The target is an HTH hxlR-type domain-containing protein from Bacteroidota.

Target sequence: MRKERSTNAMNEAAIVRGCGMAYTLSVLGGRWKPAILFRLLQGRMRYSELLRAVEGVSERMLVAQLREMEADGLVRRIVYAEVPPRVEYELTEKGMSAEQVIESMSDWGNLNRPD

Starting antibody Fv, numbered sequentially along each chain: VH: QVQLQESGPGLVKPSETLSLTCTVSGGSDDFDAAYWGWIRQPPGKGLEWIGSILGTDIPSYNPSLKSRVTISVDTSKNQFSLKMNSMTAADTAVYYCARALSPSEVDEDEEDLAAFNYWGQGTLVTVSS VL: QSALTQPPSVSGAPGQRVAISCTGSSANIGAGNYVHWYQQLPRTAPKLLIYGNNKRASGVPDRFSGSQSGTSASLVITGLQPEDEADYFCQSTDSSLIALVFGTGTKVTVL

All structures here are predicted, and each effect on binding is computed from them rather than measured.

The first candidate carries heavy-chain L54A, in CDR-H2, where the leucine rests against target P85. The modelled interface deteriorates, and the starting design remains the baseline. A54 still reaches P85, but light-chain I98 loses its contact with target V83. A methyl group probably covers the proline ring less fully than leucine does.

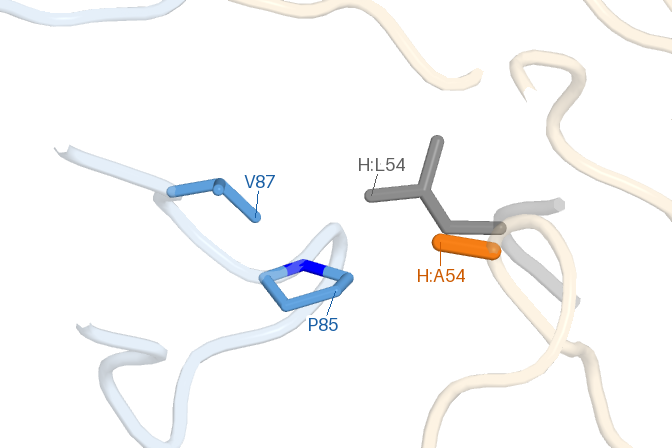
Heavy-chain L54A beside target P85 and V87, with the old side chain in gray, the new one in orange and target residues in blue. Dashes in these pictures mark polar contacts in a single prediction; the description keeps to bonds found in a majority of the models.

Next, heavy-chain Y35S is paired with L54G. Y35, in CDR-H1, lies against target P84 and P85, sharing the latter with L54. This pair is predicted to destabilize the complex severely. Neither replacement keeps a steady contact. Heavy-chain D32 and D57 also lose their salt bridges to target R67 and R77, and heavy-chain S102 loses its hydrogen bond to target E59. New contacts, including backbone hydrogen bonds from CDR-H2 to those arginines, do not compensate. Uncovering the prolines seems to disturb the surrounding polar contacts too.

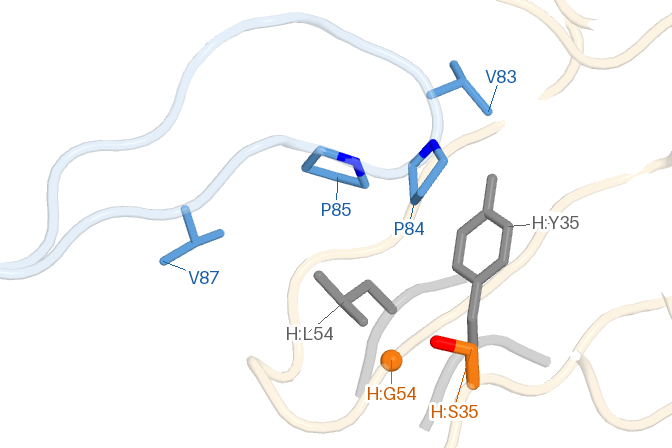
Heavy-chain Y35S and L54G, shown with target V83, P84, P85 and V87.

Heavy-chain Y35I and S102F alter the tyrosine on the target prolines and the CDR-H3 serine that hydrogen-bonds to target E59. The candidate underperforms the baseline in silico. I35 touches P84 but not P85, F102 leans on E59 without a hydrogen bond, and heavy-chain D32 gains contact with target V63. Either the reduced proline coverage or the missing hydroxyl at 102 could be responsible.

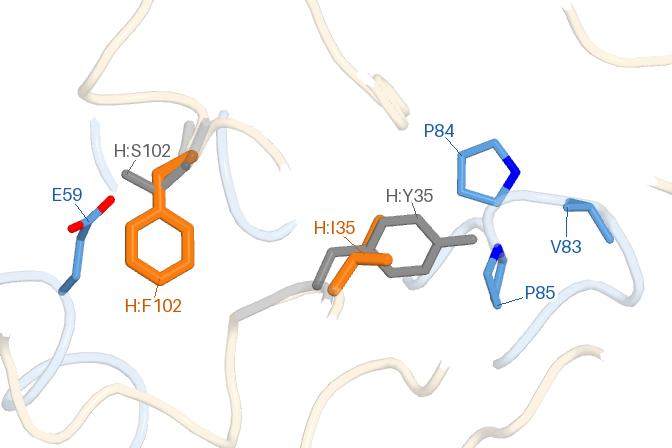
Heavy-chain Y35I and S102F near target E59, V83, P84 and P85.

In CDR-H1, heavy-chain D32W and Y35E replace the aspartate that forms a salt bridge with target R67 and the tyrosine over target P84 and P85. Together they are expected to reduce affinity greatly. The antibody adopts a different pose, in which W32 lies along target R67 and R77 and hydrogen-bonds to target E70, while E35 pairs with target R60. Glutamate is a poor partner for nonpolar proline rings, which may encourage the shift, though the two mutations are not separated.

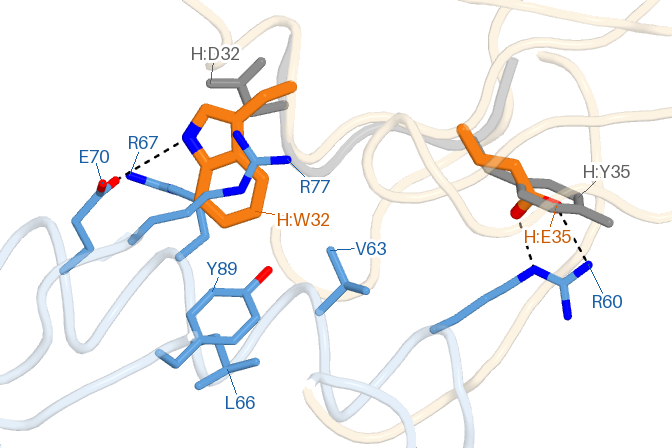
Heavy-chain D32W and Y35E among target R60, R67, E70 and R77, with the old binder laid onto the candidate's pose.

Light-chain L100I changes a CDR-L3 leucine in contact with target V83. The modelled interface is essentially unchanged, so the mutation is not kept. I100 meets the same valine, suggesting that either branched hydrophobic side chain can serve here.

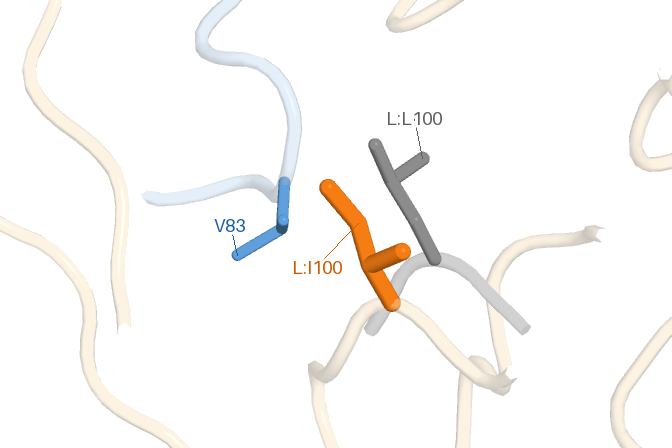
Light-chain L100I next to target V83.

The following candidate combines heavy-chain T56G and E111D. T56, in CDR-H2, has no consistent target contact, whereas E111, in CDR-H3, forms salt bridges with target R46 and R52 and a hydrogen bond with target S48. The modelled interface improves, and both mutations enter the baseline. G56 makes no steady contact either, and D111 keeps only the R46 bridge in this model. The gains lie elsewhere: heavy-chain S60 meets target V83, heavy-chain S104 adds a backbone hydrogen bond to target E59, and light-chain I98 reaches target E82. The mutated residues' own contacts do not explain the result. A flexible glycine or a shorter acid may let the loops settle better, but neither can be credited alone.

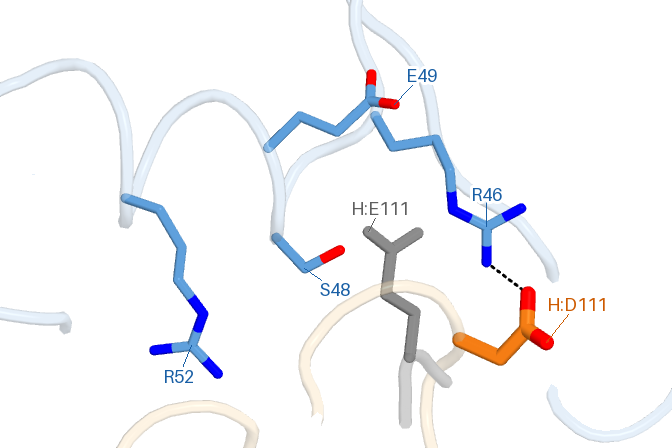
Heavy-chain E111D with target R46, S48, E49 and R52.

On this new baseline come heavy-chain I58W and light-chain T93N. The CDR-H2 isoleucine sits against target V79 and P85, and the CDR-L3 threonine hydrogen-bonds to the backbone of target V83. The pair is predicted to destabilize the complex and is dropped. N93 preserves the hydrogen bond, while W58 contacts target R77 and V79 but leaves P85. Heavy-chain S60 also parts from V83. Poorer coverage of P85 is a plausible cause, although a cost from N93 cannot be excluded.

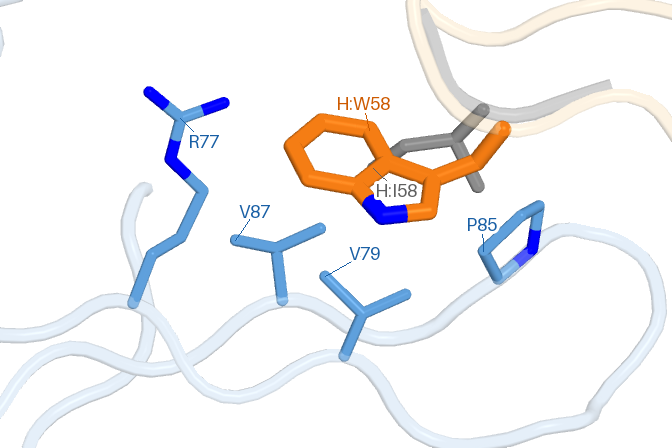
Heavy-chain I58W alongside target R77, V79, P85 and V87.

Heavy-chain Y35R and L54T replace the tyrosine on target P84 and P85 and the leucine on P85. In silico, this candidate underperforms by a wide margin. R35 retains only P84, and T54 merely grazes P85. Heavy-chain S60 loses target V83, and light-chain I98 loses target E82. These more polar side chains probably make an inadequate cradle for the proline rings.

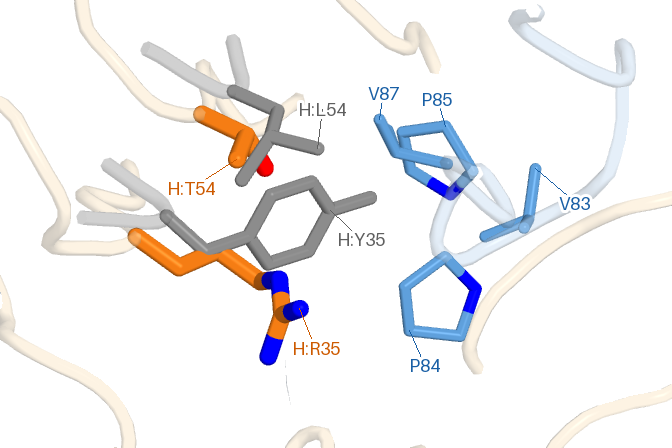
Heavy-chain Y35R and L54T facing target V83, P84, P85 and V87.

Heavy-chain E110D shortens a CDR-H3 acid that has no steady partner on the target. Predicted affinity stays about level, and the baseline stands. D110 is likewise unengaged, which probably explains the tolerance. A backbone hydrogen bond from heavy-chain E108 to target R52 disappears at no evident cost.

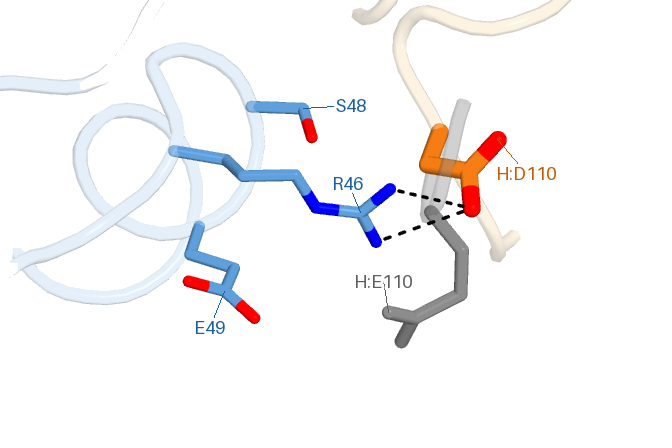
Heavy-chain E110D, drawn with target R46, S48 and E49.

Also in CDR-H3, heavy-chain S102K is combined with D109Q. In the baseline, S102 hydrogen-bonds to target E59 and D109 forms a salt bridge with target R52. The candidate performs much like the baseline in silico and is not adopted. K102 lies against E59 without a salt bridge, and Q109 only brushes R52. Both original polar contacts appear dispensable, perhaps because water competes for them, unless the mutations have offsetting effects.

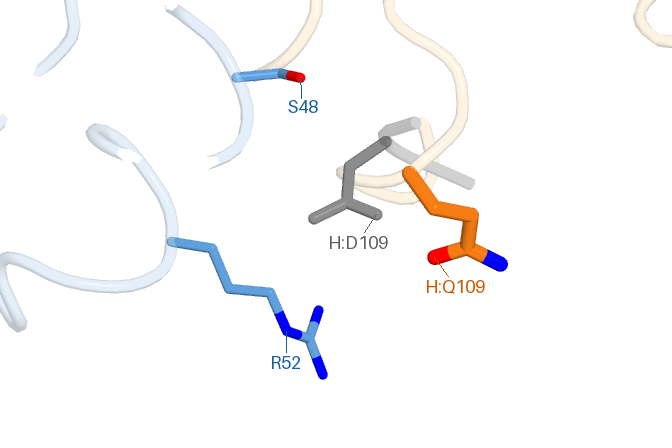
Heavy-chain D109Q near target S48 and R52.

Heavy-chain D109W, on its own, replaces the same aspartate that pairs with target R52. The modelled interface deteriorates sharply. W109 makes only glancing contact with target S48 and R52. Heavy-chain D111 gains close contact with target R46, but heavy-chain I58 loses target V79 and P85, and heavy-chain S60 loses target V83. Since the glutamine candidate tolerates losing the charge, the likelier problem is tryptophan's bulk, which may shift how the antibody sits.

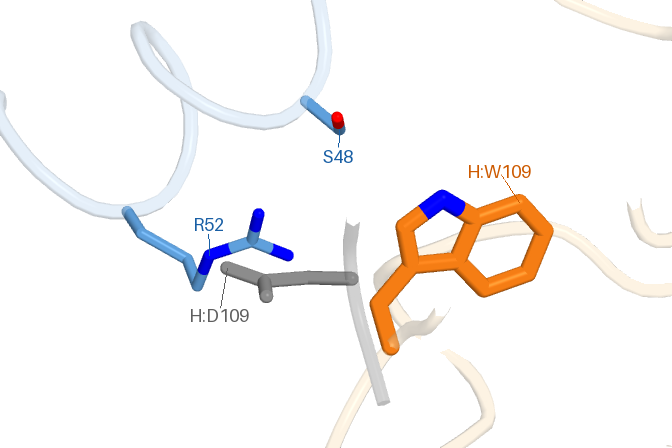
Heavy-chain D109W beside target S48 and R52.

Heavy-chain D29W and D109N change a CDR-H1 aspartate touching target R60 and, again, the partner of target R52. No appreciable change in stability is predicted, and neither is carried forward. W29 has no lasting target contact, and N109 scarcely reaches R52. The R60 contact therefore seems peripheral, and the result fits position 109 accepting modest polar side chains with or without a charge.

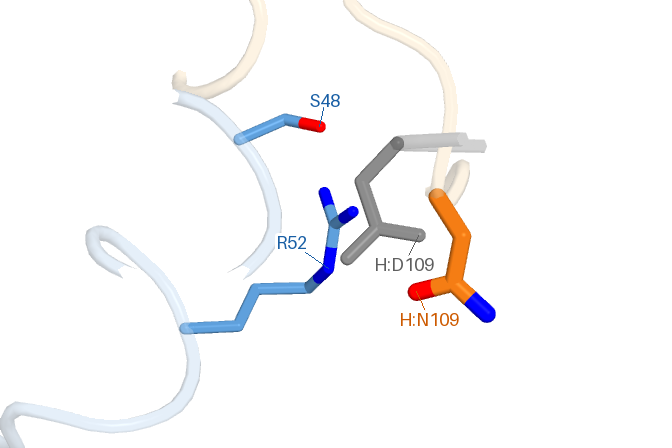
Heavy-chain D109N with target S48 and R52.

Heavy-chain Y35R now appears alone, replacing the ring that covers target P84 and P85. It is expected to reduce affinity. R35 touches P84 and hydrogen-bonds to the backbone of P85, while heavy-chain S60 moves from target V83 to P85. The backbone bond from heavy-chain S104 to target E59 and the contact of light-chain I98 with target E82 both vanish. A hydrogen bond apparently cannot replace an aromatic face against proline. The setback is smaller than with Y35R and L54T on the same baseline, implying that L54T adds its own cost in that pair.

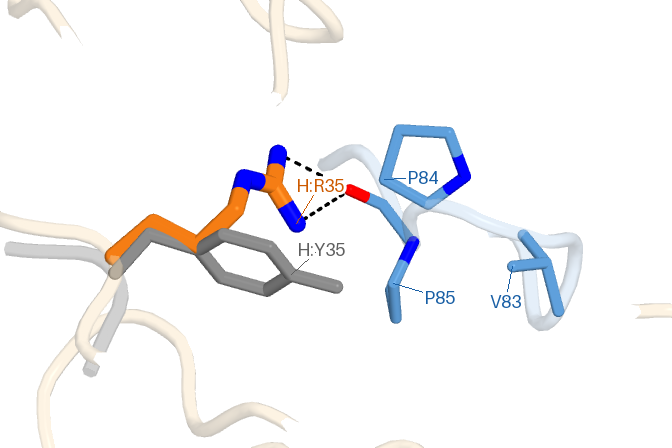
Heavy-chain Y35R by target V83, P84 and P85.

Heavy-chain G55F adds a side chain to a CDR-H2 position whose only contact is a backbone hydrogen bond to target R67. The mutation is predicted to stabilize the complex and joins the baseline. F55 keeps that bond and nestles against target Y47, V63 and V87. Heavy-chain A33 and I58 gain contacts with target E59 and R77, respectively, while heavy-chain S60 leaves target V83 and heavy-chain E108 loses its backbone bond to target R52. The ring most likely helps by burying a hydrophobic patch that glycine leaves uncovered.

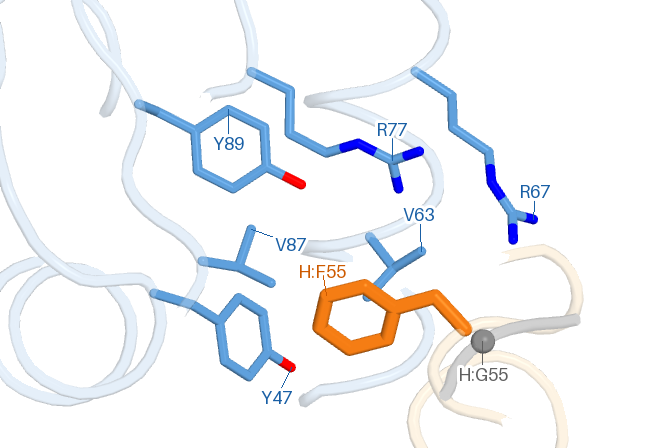
Heavy-chain G55F amid target Y47, V63, R67, R77, V87 and Y89.

The best design overall carries heavy-chain G55F, T56G and E111D. It far outperforms the starting design in silico, and its interface is predicted with confidence. In this model, D111 reaches target R52 and S48 as well as R46.

Final sequence: VH: QVQLQESGPGLVKPSETLSLTCTVSGGSDDFDAAYWGWIRQPPGKGLEWIGSILFGDIPSYNPSLKSRVTISVDTSKNQFSLKMNSMTAADTAVYYCARALSPSEVDEDEDDLAAFNYWGQGTLVTVSS VL: QSALTQPPSVSGAPGQRVAISCTGSSANIGAGNYVHWYQQLPRTAPKLLIYGNNKRASGVPDRFSGSQSGTSASLVITGLQPEDEADYFCQSTDSSLIALVFGTGTKVTVL

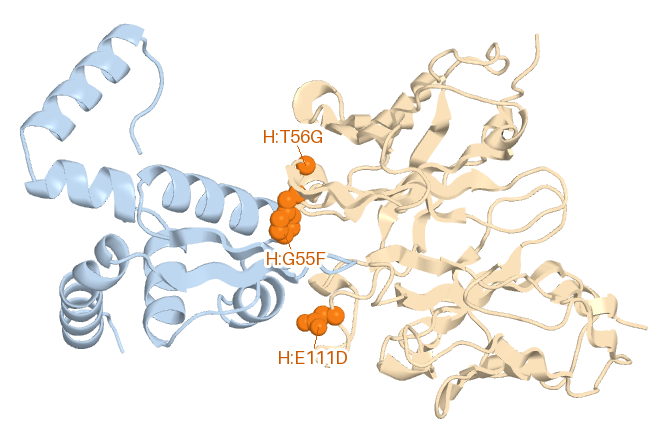
The whole final complex, with the target in pale blue, the binder in pale orange and side chains that differ from the start as orange spheres.

The predictions favor a binder that closely covers this target's nonpolar surface. That means tyrosine at heavy-chain 35 over target P84 and P85, leucine and isoleucine at heavy-chain 54 and 58 against P85, and phenylalanine at heavy-chain 55 on target Y47, V63 and V87. Target V83 is surrounded by heavy-chain W49 and light-chain I98 and L100, with isoleucine equally acceptable at 100, while light-chain T93 hydrogen-bonds to its backbone.

Around this core, the favored models place acids opposite target arginines: heavy-chain D32 at R67, D57 at R77, D111 at R46 and R52, and D112 at R46. Heavy-chain S102 and S104 hydrogen-bond to target E59, though the former may be replaceable. Heavy-chain G56 and D111 are supported only as a pair, and heavy-chain 29 and 110 appear tolerant of the changes tried. The predictions argue against replacing heavy-chain Y35, shrinking heavy-chain L54, or putting tryptophan at heavy-chain 109 and, less certainly, 58. Added bulk is favored where a hydrophobic patch lies open to receive it.